# Fitting an antibody to a mixed surface on a YcgL domain protein

A protein surface that interleaves greasy side chains with charges poses an awkward chemical problem. A binder gains by covering the nonpolar parts, but any polar group that it strips of water needs a new partner. The site on COC09_02890, a YcgL domain-containing protein from a Gammaproteobacteria bacterium, was such a surface, with leucines and aromatic rings among aspartates, lysines and glutamines.

The target sequence, which may be one domain of the protein: MTTQTERTCEIYRCSYKEGMYLYIDKKDKLDDLPDALKKKIGQPELSMTLTITAETKLANANPKAILAALDTQGFYLQMPINPIDYMQEVNEQNYFLGKESG

The starting antibody Fv: VH: EVQLLESGGGLVQPGGSLRLSCAASGFNIGNYEAMWVRQAPGKGLEWVSGIYAGEGLTVYADSVKGRFTISRDNSKNTLYLQMNSLRAEDTAVYYCAYTYYSRTTLTVRNIWGQGTMVTVSS VL: DIQMTQSPSTLSASVGDRVTITCRASQSVSSYLAWYQQKPGKAPKLLIYKASILLSGVPSRFSGSGSGTEFTLTISSLQPDDFATYYCQQFNDGFTFGQGTKVEIK

Folding the sequences together gives this model.
Amino acid sequence: MTTQTERTCEIYRCSYKEGMYLYIDKKDKLDDLPDALKKKIGQPELSMTLTITAETKLANANPKAILAALDTQGFYLQMPINPIDYMQEVNEQNYFLGKESG
Amino acid sequence: EVQLLESGGGLVQPGGSLRLSCAASGFNIGNYEAMWVRQAPGKGLEWVSGIYAGEGLTVYADSVKGRFTISRDNSKNTLYLQMNSLRAEDTAVYYCAYTYYSRTTLTVRNIWGQGTMVTVSS
Amino acid sequence: DIQMTQSPSTLSASVGDRVTITCRASQSVSSYLAWYQQKPGKAPKLLIYKASILLSGVPSRFSGSGSGTEFTLTISSLQPDDFATYYCQQFNDGFTFGQGTKVEIK
């Protein structure tokens, strides 16, 4: 098995949930991926193609985690960020500590 | 040194609940593939629950759907299995396991804990 | 759940023998199949990933082949350390194990 330092990835928007994205290597076929994934994602729609390295800057995903998943299972599924849960966590920390923590 | 340590097992009555923990040390669990596997005394391996690498793709064996919930907390570097409505047939040693590709060693890693015993008995 | 059936359930063999274990899936699992070894009182150990990829540190006498519904684990020349129980596992949909094959000394 040869580790690739970069991968040209297709990034699909998944209809099941807004903000759900699927990363696969362009050389791979969506139909060849595990059935567990295909049952979860609804209708995938190609959003973009991007070459990813460990240093690629991505807004809401870790490129190293993406490459690691592509090295084993052949896909990486990204879920939407829930801003309400984040704000609730921050508010609980501030209340408990009495001020913003670092 | 990379290790997984399960805890939270014990004796529980039918219908009861337990929460198993799988604490990782020596590596960050991140978004790696993980699973819970059980083995009743003298029996074979039975998959219980898992997470595919990435975010949110959780799967359950038919025998535990609706009763068990897998989750993980990256800030605590810990995988969990919440077990509700326990039955006698859930009695087993429960293992956690991770599988990932290490780009440091350029190889697939597969890490198992030592197991924790769950006994469901009147 | 996808059913995984191993053959044989128990196998008696001598050191030096070629050992073949088969695993059949109830539906196609493509190449999403792994092989594990387990010795009494120990956690399982992954040998083969994605049907044919040998993990680092696993002796080269172990090999895996197959795709779809039929898979084979082969030990080309059985060694004393290889007496154990072997499990296939599909990971196409969930992570279901076969029932196991116990390899015993003849």

All structures here were computed, and every shift in binding reflects a prediction model's assessment of the interface, with nothing measured. HC and LC mark the antibody's heavy and light chains, while residues without a prefix belong to the target. Numbering runs sequentially along each chain and follows no antibody scheme.

At the outset, CDR-H2 lay against A36, L37, F75 and the strand from Y76 to Q78. CDR-H3 reached D71 and the target's N-terminus, and the light chain met the stretch from D32 to K39, as well as T72. At each step, a script changed the best design so far, the incumbent.

## 1. HC E33I/L57I

This pair came out ahead of the starting design in the prediction and became the incumbent. In CDR-H1, HC E33 had only grazed Q73, and the isoleucine similarly brushed T72 and Q73. In CDR-H2, HC L57 had rested on A36, L37, K40 and F75, whereas the isoleucine exchanged A36 for L77.

The pose shifted, bringing HC Y100 into a hydrogen bond with D71 while HC N31 lost its bond to Y76. Removing a carboxylate with no salt bridge to the target may have made the interface cheaper to bury, but neither change was tested alone.

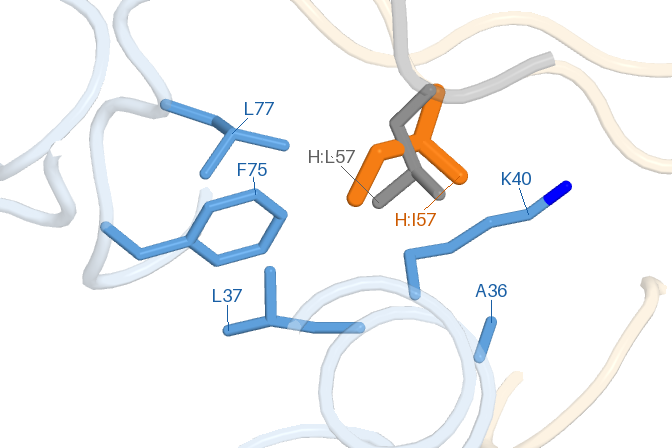
HC L57I beside A36, L37, K40, F75 and L77, with the old side chain in gray, the new one in orange and target residues in blue. These views use one predicted model apiece and draw its polar contacts as dashes; the discussion ignores those that don't recur across predictions.

## 2. HC Y101L/LC Y49L

Replacing both tyrosines with leucine was predicted to be neutral, so the incumbent stayed. HC Y101, in CDR-H3, had hydrogen-bonded to T72 through its backbone, and leucine kept part of that bonding. The framework residue LC Y49 had scarcely reached T72, and its replacement made no consistent contact. Neither ring seemed essential, which made sense for a main-chain interaction and a marginal one.

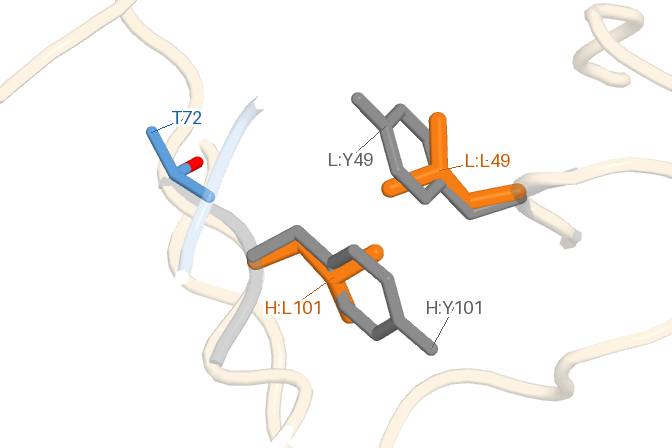
HC Y101L/LC Y49L near T72, with the old binder superimposed on the new pose.

## 3. HC Y52F/E55G

These CDR-H2 changes left predicted binding about the same and were not kept. Phenylalanine at HC 52 covered A36, Q73 and F75 just as tyrosine had, suggesting that the hydroxyl was dispensable.

HC E55 had hydrogen-bonded to Y76 and the backbone of M79, and glycine gave up both interactions. Perhaps those bonds barely repaid the cost of taking a carboxylate out of water, though the two changes could also have offset each other.

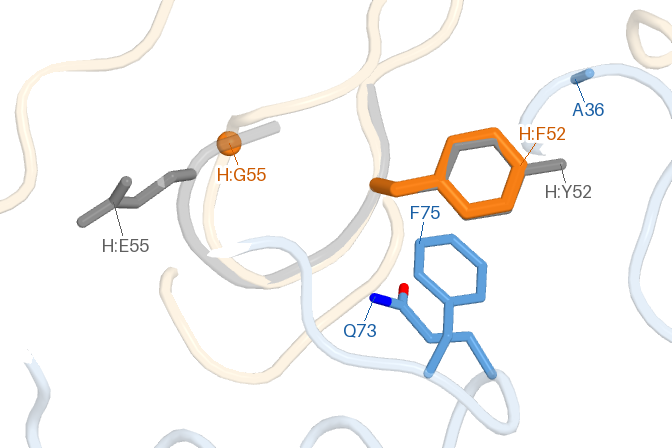
HC Y52F/E55G with A36, Q73 and F75, the old binder overlaid on the new pose.

## 4. HC Y52K

The lysine variant fell far behind in the prediction and was discarded. Tyrosine had lain against A36, Q73 and F75, but with lysine the model could not place the antibody reliably, leaving no new contacts to interpret. A flexible, charged chain was probably a poor substitute for a flat ring on this largely nonpolar patch.

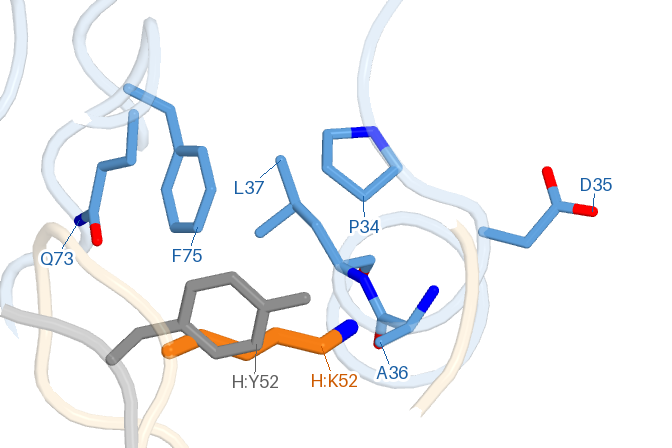
HC Y52K placed on the earlier design's pose, near P34, D35, A36, L37, Q73 and F75.

## 5. HC N31D/R103T

This variant was predicted to bind more tightly and took over as the incumbent. In CDR-H1, HC N31 had rested on A68, while the aspartate only skimmed A65. In CDR-H3, HC R103 had bonded to the backbone of L70, D71 and Q73. Threonine concentrated on D71, packing against it and hydrogen-bonding through both side chain and backbone.

Elsewhere, HC I33 settled against T72 and HC E55 against Q78. A short hydroxyl side chain suits an aspartate partner, but this step alone could not assign the gain to either change.

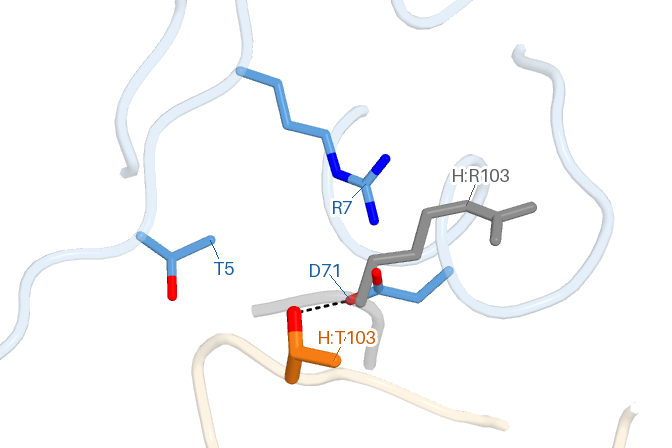
HC R103T near T5, R7 and D71, with the old binder laid over the new pose.

## 6. LC Y32T

This CDR-L1 change was predicted to be strongly deleterious, and the tyrosine stayed. Its ring had covered L33, P34 and Q73, and it had hydrogen-bonded to the Q73 backbone. Threonine made no lasting contact, the pose moved, and HC Y52 lost A36. Aromatic rings pack well against proline, and threonine was probably too short to do the same job.

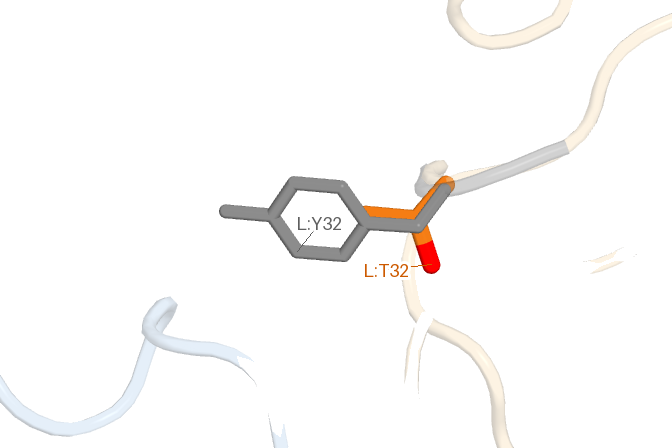
LC Y32T, with the old binder superimposed on the new pose.

## 7. HC D31V/G54M

The two nonpolar substitutions came out far behind in the prediction and were dropped. HC D31 had been only in glancing contact with A65, as had HC G54 with Y76, yet the variant yielded no trustworthy pose. Methionine may have crowded CDR-H2, or valine may have been unsuitable at a polar position. The old contacts did not reveal which.

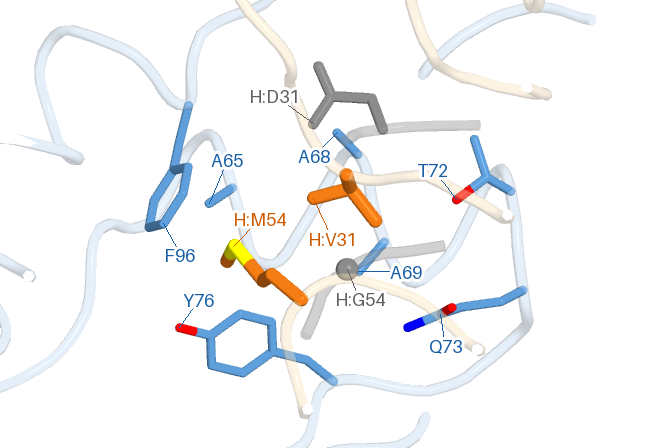
HC D31V/G54M with A65, A68, A69, T72, Q73, Y76 and F96.

## 8. HC T103R

Restoring arginine was predicted to be neutral, and threonine remained. In a shifted pose, arginine still packed against D71 but lost threonine's hydrogen bonds to it. It formed a salt bridge with D28 while approaching the positively charged R7, so attraction and repulsion may have roughly cancelled.

This reversal also suggested that HC N31D had supplied much of the gain in step 5, although the aspartate's sparse contacts did not explain how.

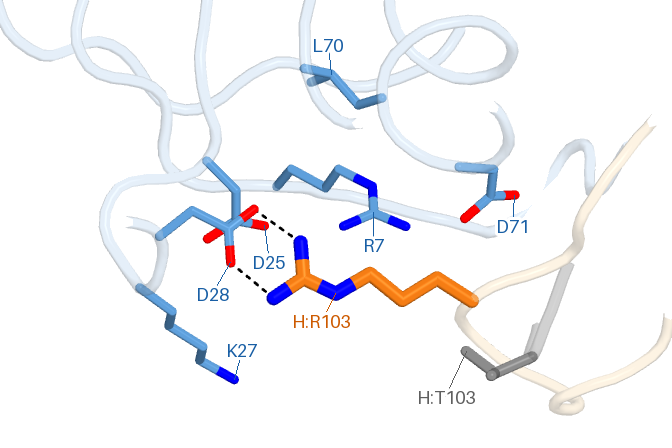
HC T103R among R7, D25, K27, D28, L70 and D71, with the old binder overlaid on the new pose.

## 9. HC I57F

With phenylalanine here, the antibody was predicted to bind more tightly, making it the new incumbent. The ring met the same residues as isoleucine had: A36, L37, K40, F75 and L77. Nearby, HC A53 regained contact with A69, HC I33 moved from T72 to Q73, and HC Y52 lost A36.

Since the partners at HC 57 were unchanged, the likely benefit was fuller coverage. Leucines, a phenylalanine and the hydrocarbon stem of a lysine offer a good bed for a broad ring.

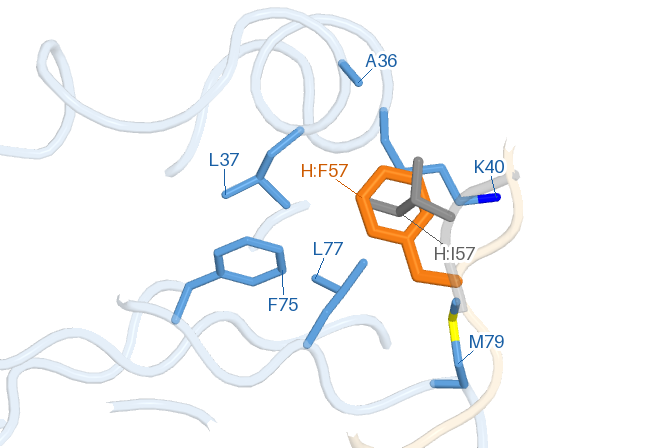
HC I57F with A36, L37, K40, F75, L77 and M79.

## 10. HC T103R/T104S

The prediction put this CDR-H3 pair level with the incumbent, and it was not adopted. HC T103 had been hydrogen-bonding to R7 and D71. Arginine again traded threonine's bonds for a salt bridge to D28, with R7 close by. HC T104 had only brushed T2, Q4 and D71, and serine stayed in light contact with Q4 and D71, so the missing methyl group apparently mattered little.

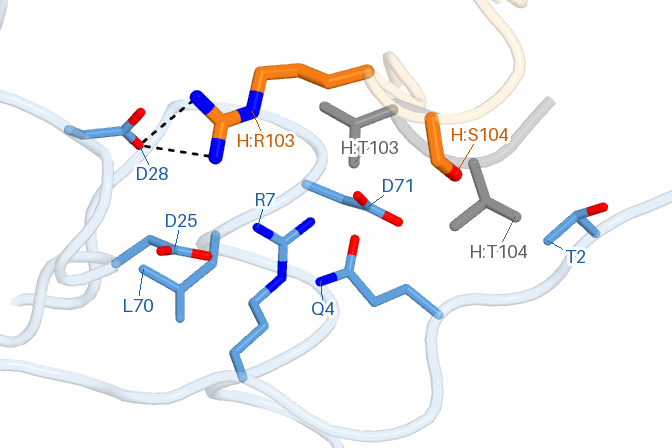
HC T103R/T104S near T2, Q4, R7, D25, D28, L70 and D71.

## 11. LC Y32N/N92Y

Swapping these residues was predicted to weaken binding greatly, so the incumbent stood. LC Y32 had covered L33 and P34 and bonded to the D32 backbone, whereas asparagine merely grazed Q73. In CDR-L3, LC N92 had hydrogen-bonded to D35 and made backbone bonds with D35 and A36.

The new LC Y92 took over much of the old tyrosine's role, contacting D32, L33 and P34, but the bonds to D35 and A36 disappeared and the pose shifted. Supplying a ring from another loop was apparently not enough to replace the original arrangement.

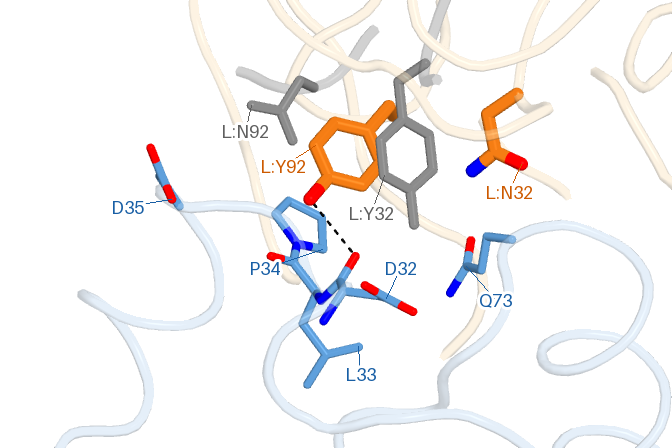
LC Y32N/N92Y beside D32, L33, P34, D35 and Q73.

## 12. HC E55L

Leucine was predicted to be highly deleterious and was rejected. It retained glutamate's packing against Y76 and Q78, but lost contact with M79 and the hydrogen bond to Y76.

Lost bonds alone were an incomplete explanation, because glycine had been tolerated in step 3, albeit alongside another change in an earlier incumbent. Leucine may have covered polar groups without satisfying them, whereas glycine would have left them open to water.

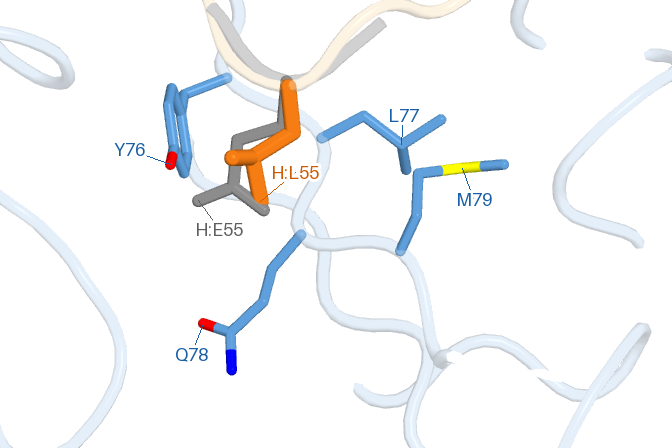
HC E55L along Y76, L77, Q78 and M79, with the old binder laid over the new pose.

## 13. HC Y52H/LC Y49N

This combination came out far behind in the prediction and was set aside. Histidine still met Q73 and F75, and asparagine lost only the faint contact of LC Y49 with T72. Elsewhere, HC E55 lost M79 and HC T103 lost its hydrogen bond to D71.

A smaller, more polar ring at HC 52 would plausibly cover F75 less well, consistent with the phenylalanine and lysine results. A contribution from the framework change could not be excluded.

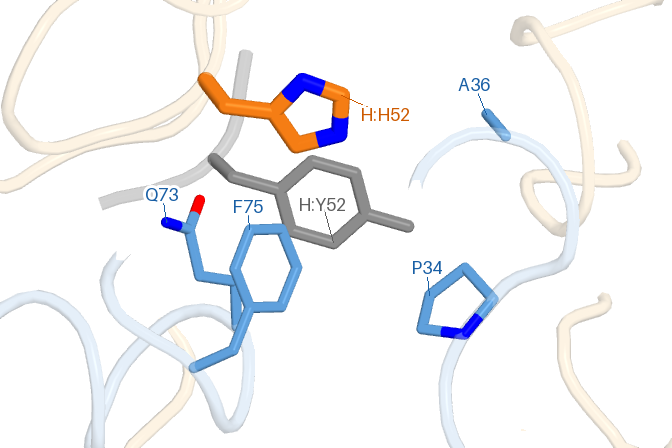
HC Y52H near P34, A36, Q73 and F75.

## 14. HC G54N/T103A

Predicted binding was much weaker with this pair, which was not carried forward. Where glycine had barely reached Y76, asparagine packed against A65 and Y76 and bonded to the A65 backbone. However, its neighbor HC A53 lost A69, and HC E55 lost its packing on Q78 and M79. Alanine at HC 103 also gave up threonine's bonds to R7 and D71.

As in step 7, a side chain at HC 54 may have disturbed the loop, but again a second change clouded the cause.

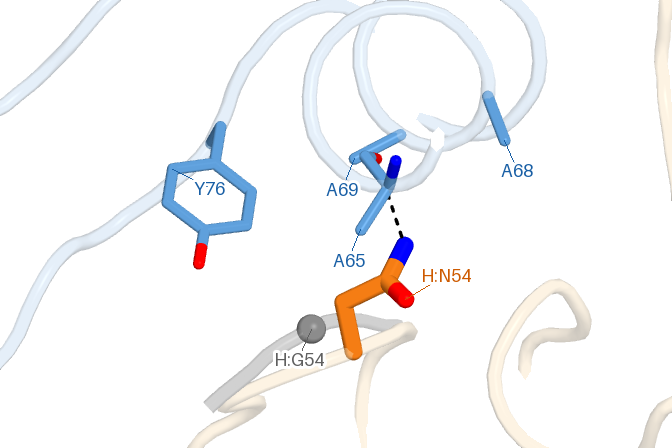
HC G54N with A65, A68, A69 and Y76.

## 15. HC D31M

Methionine was predicted to bind far more weakly, leaving the incumbent in place. It rested on A65, whereas aspartate had rested on A68. The pose shifted, HC Y100 lost its hydrogen bond to D71 and its packing on T72, and HC Y101 lost its backbone pairing with T72. Together with the valine variant, this suggested a preference for a small polar residue here, though the local contacts did not explain so large an effect.

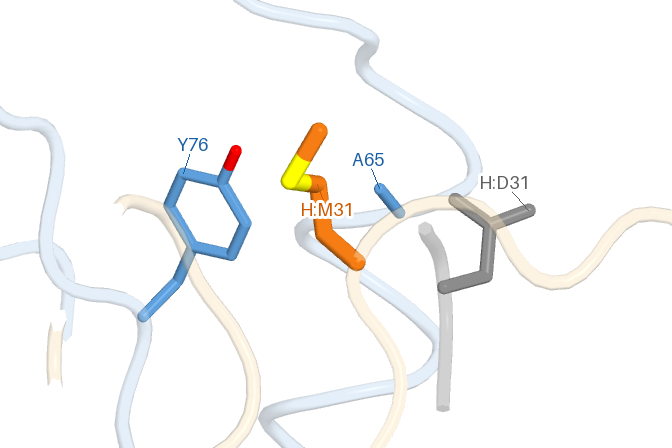
HC D31M near A65 and Y76, with the old binder superimposed on the new pose.

## The final design and what this target wants

The best design was the one from step 9, which carried HC N31D/E33I/L57F/R103T and an unchanged light chain. It came out far ahead of the start in the prediction, with a confidently modelled interface.

Its sequence: VH: EVQLLESGGGLVQPGGSLRLSCAASGFNIGDYIAMWVRQAPGKGLEWVSGIYAGEGFTVYADSVKGRFTISRDNSKNTLYLQMNSLRAEDTAVYYCAYTYYSTTTLTVRNIWGQGTMVTVSS VL: DIQMTQSPSTLSASVGDRVTITCRASQSVSSYLAWYQQKPGKAPKLLIYKASILLSGVPSRFSGSGSGTEFTLTISSLQPDDFATYYCQQFNDGFTFGQGTKVEIK

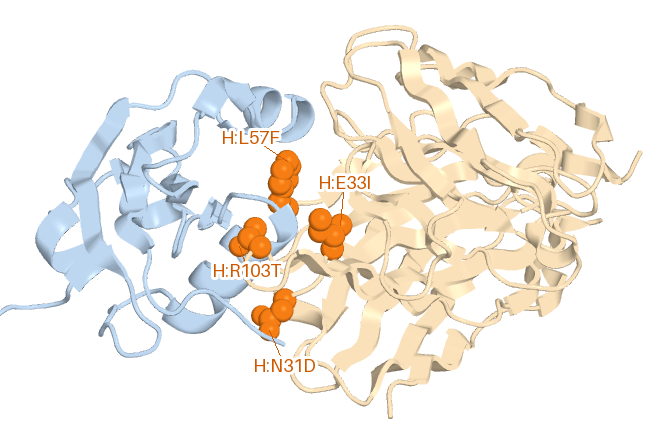
The whole final complex, with the target in pale blue, the binder in pale orange and side chains that differ from the start as orange spheres.

The predictions favored aromatic rings on the nonpolar patches: phenylalanine at HC 57 against L37, F75 and L77, tyrosine or perhaps phenylalanine at HC 52 against Q73 and F75, and tyrosine at LC 32 over L33 and P34. Isoleucine at HC 33 was part of a predicted gain but was never tested alone.

Around those rings, they favored polar partners: aspartate at HC 31, glutamate at HC 55 beside Y76 and M79, and probably asparagine at LC 92 for D35. CDR-H3 held D71 and T72 through HC Y100 and the HC 101 backbone, while HC 103 accepted either threonine or arginine.

The changes to avoid, according to the predictions, were lysine at HC 52, a short side chain at LC 32, and greasy residues at HC 31 or HC 55. On the less direct evidence of paired changes, HC 52 was best kept free of histidine and HC 54 best left as glycine.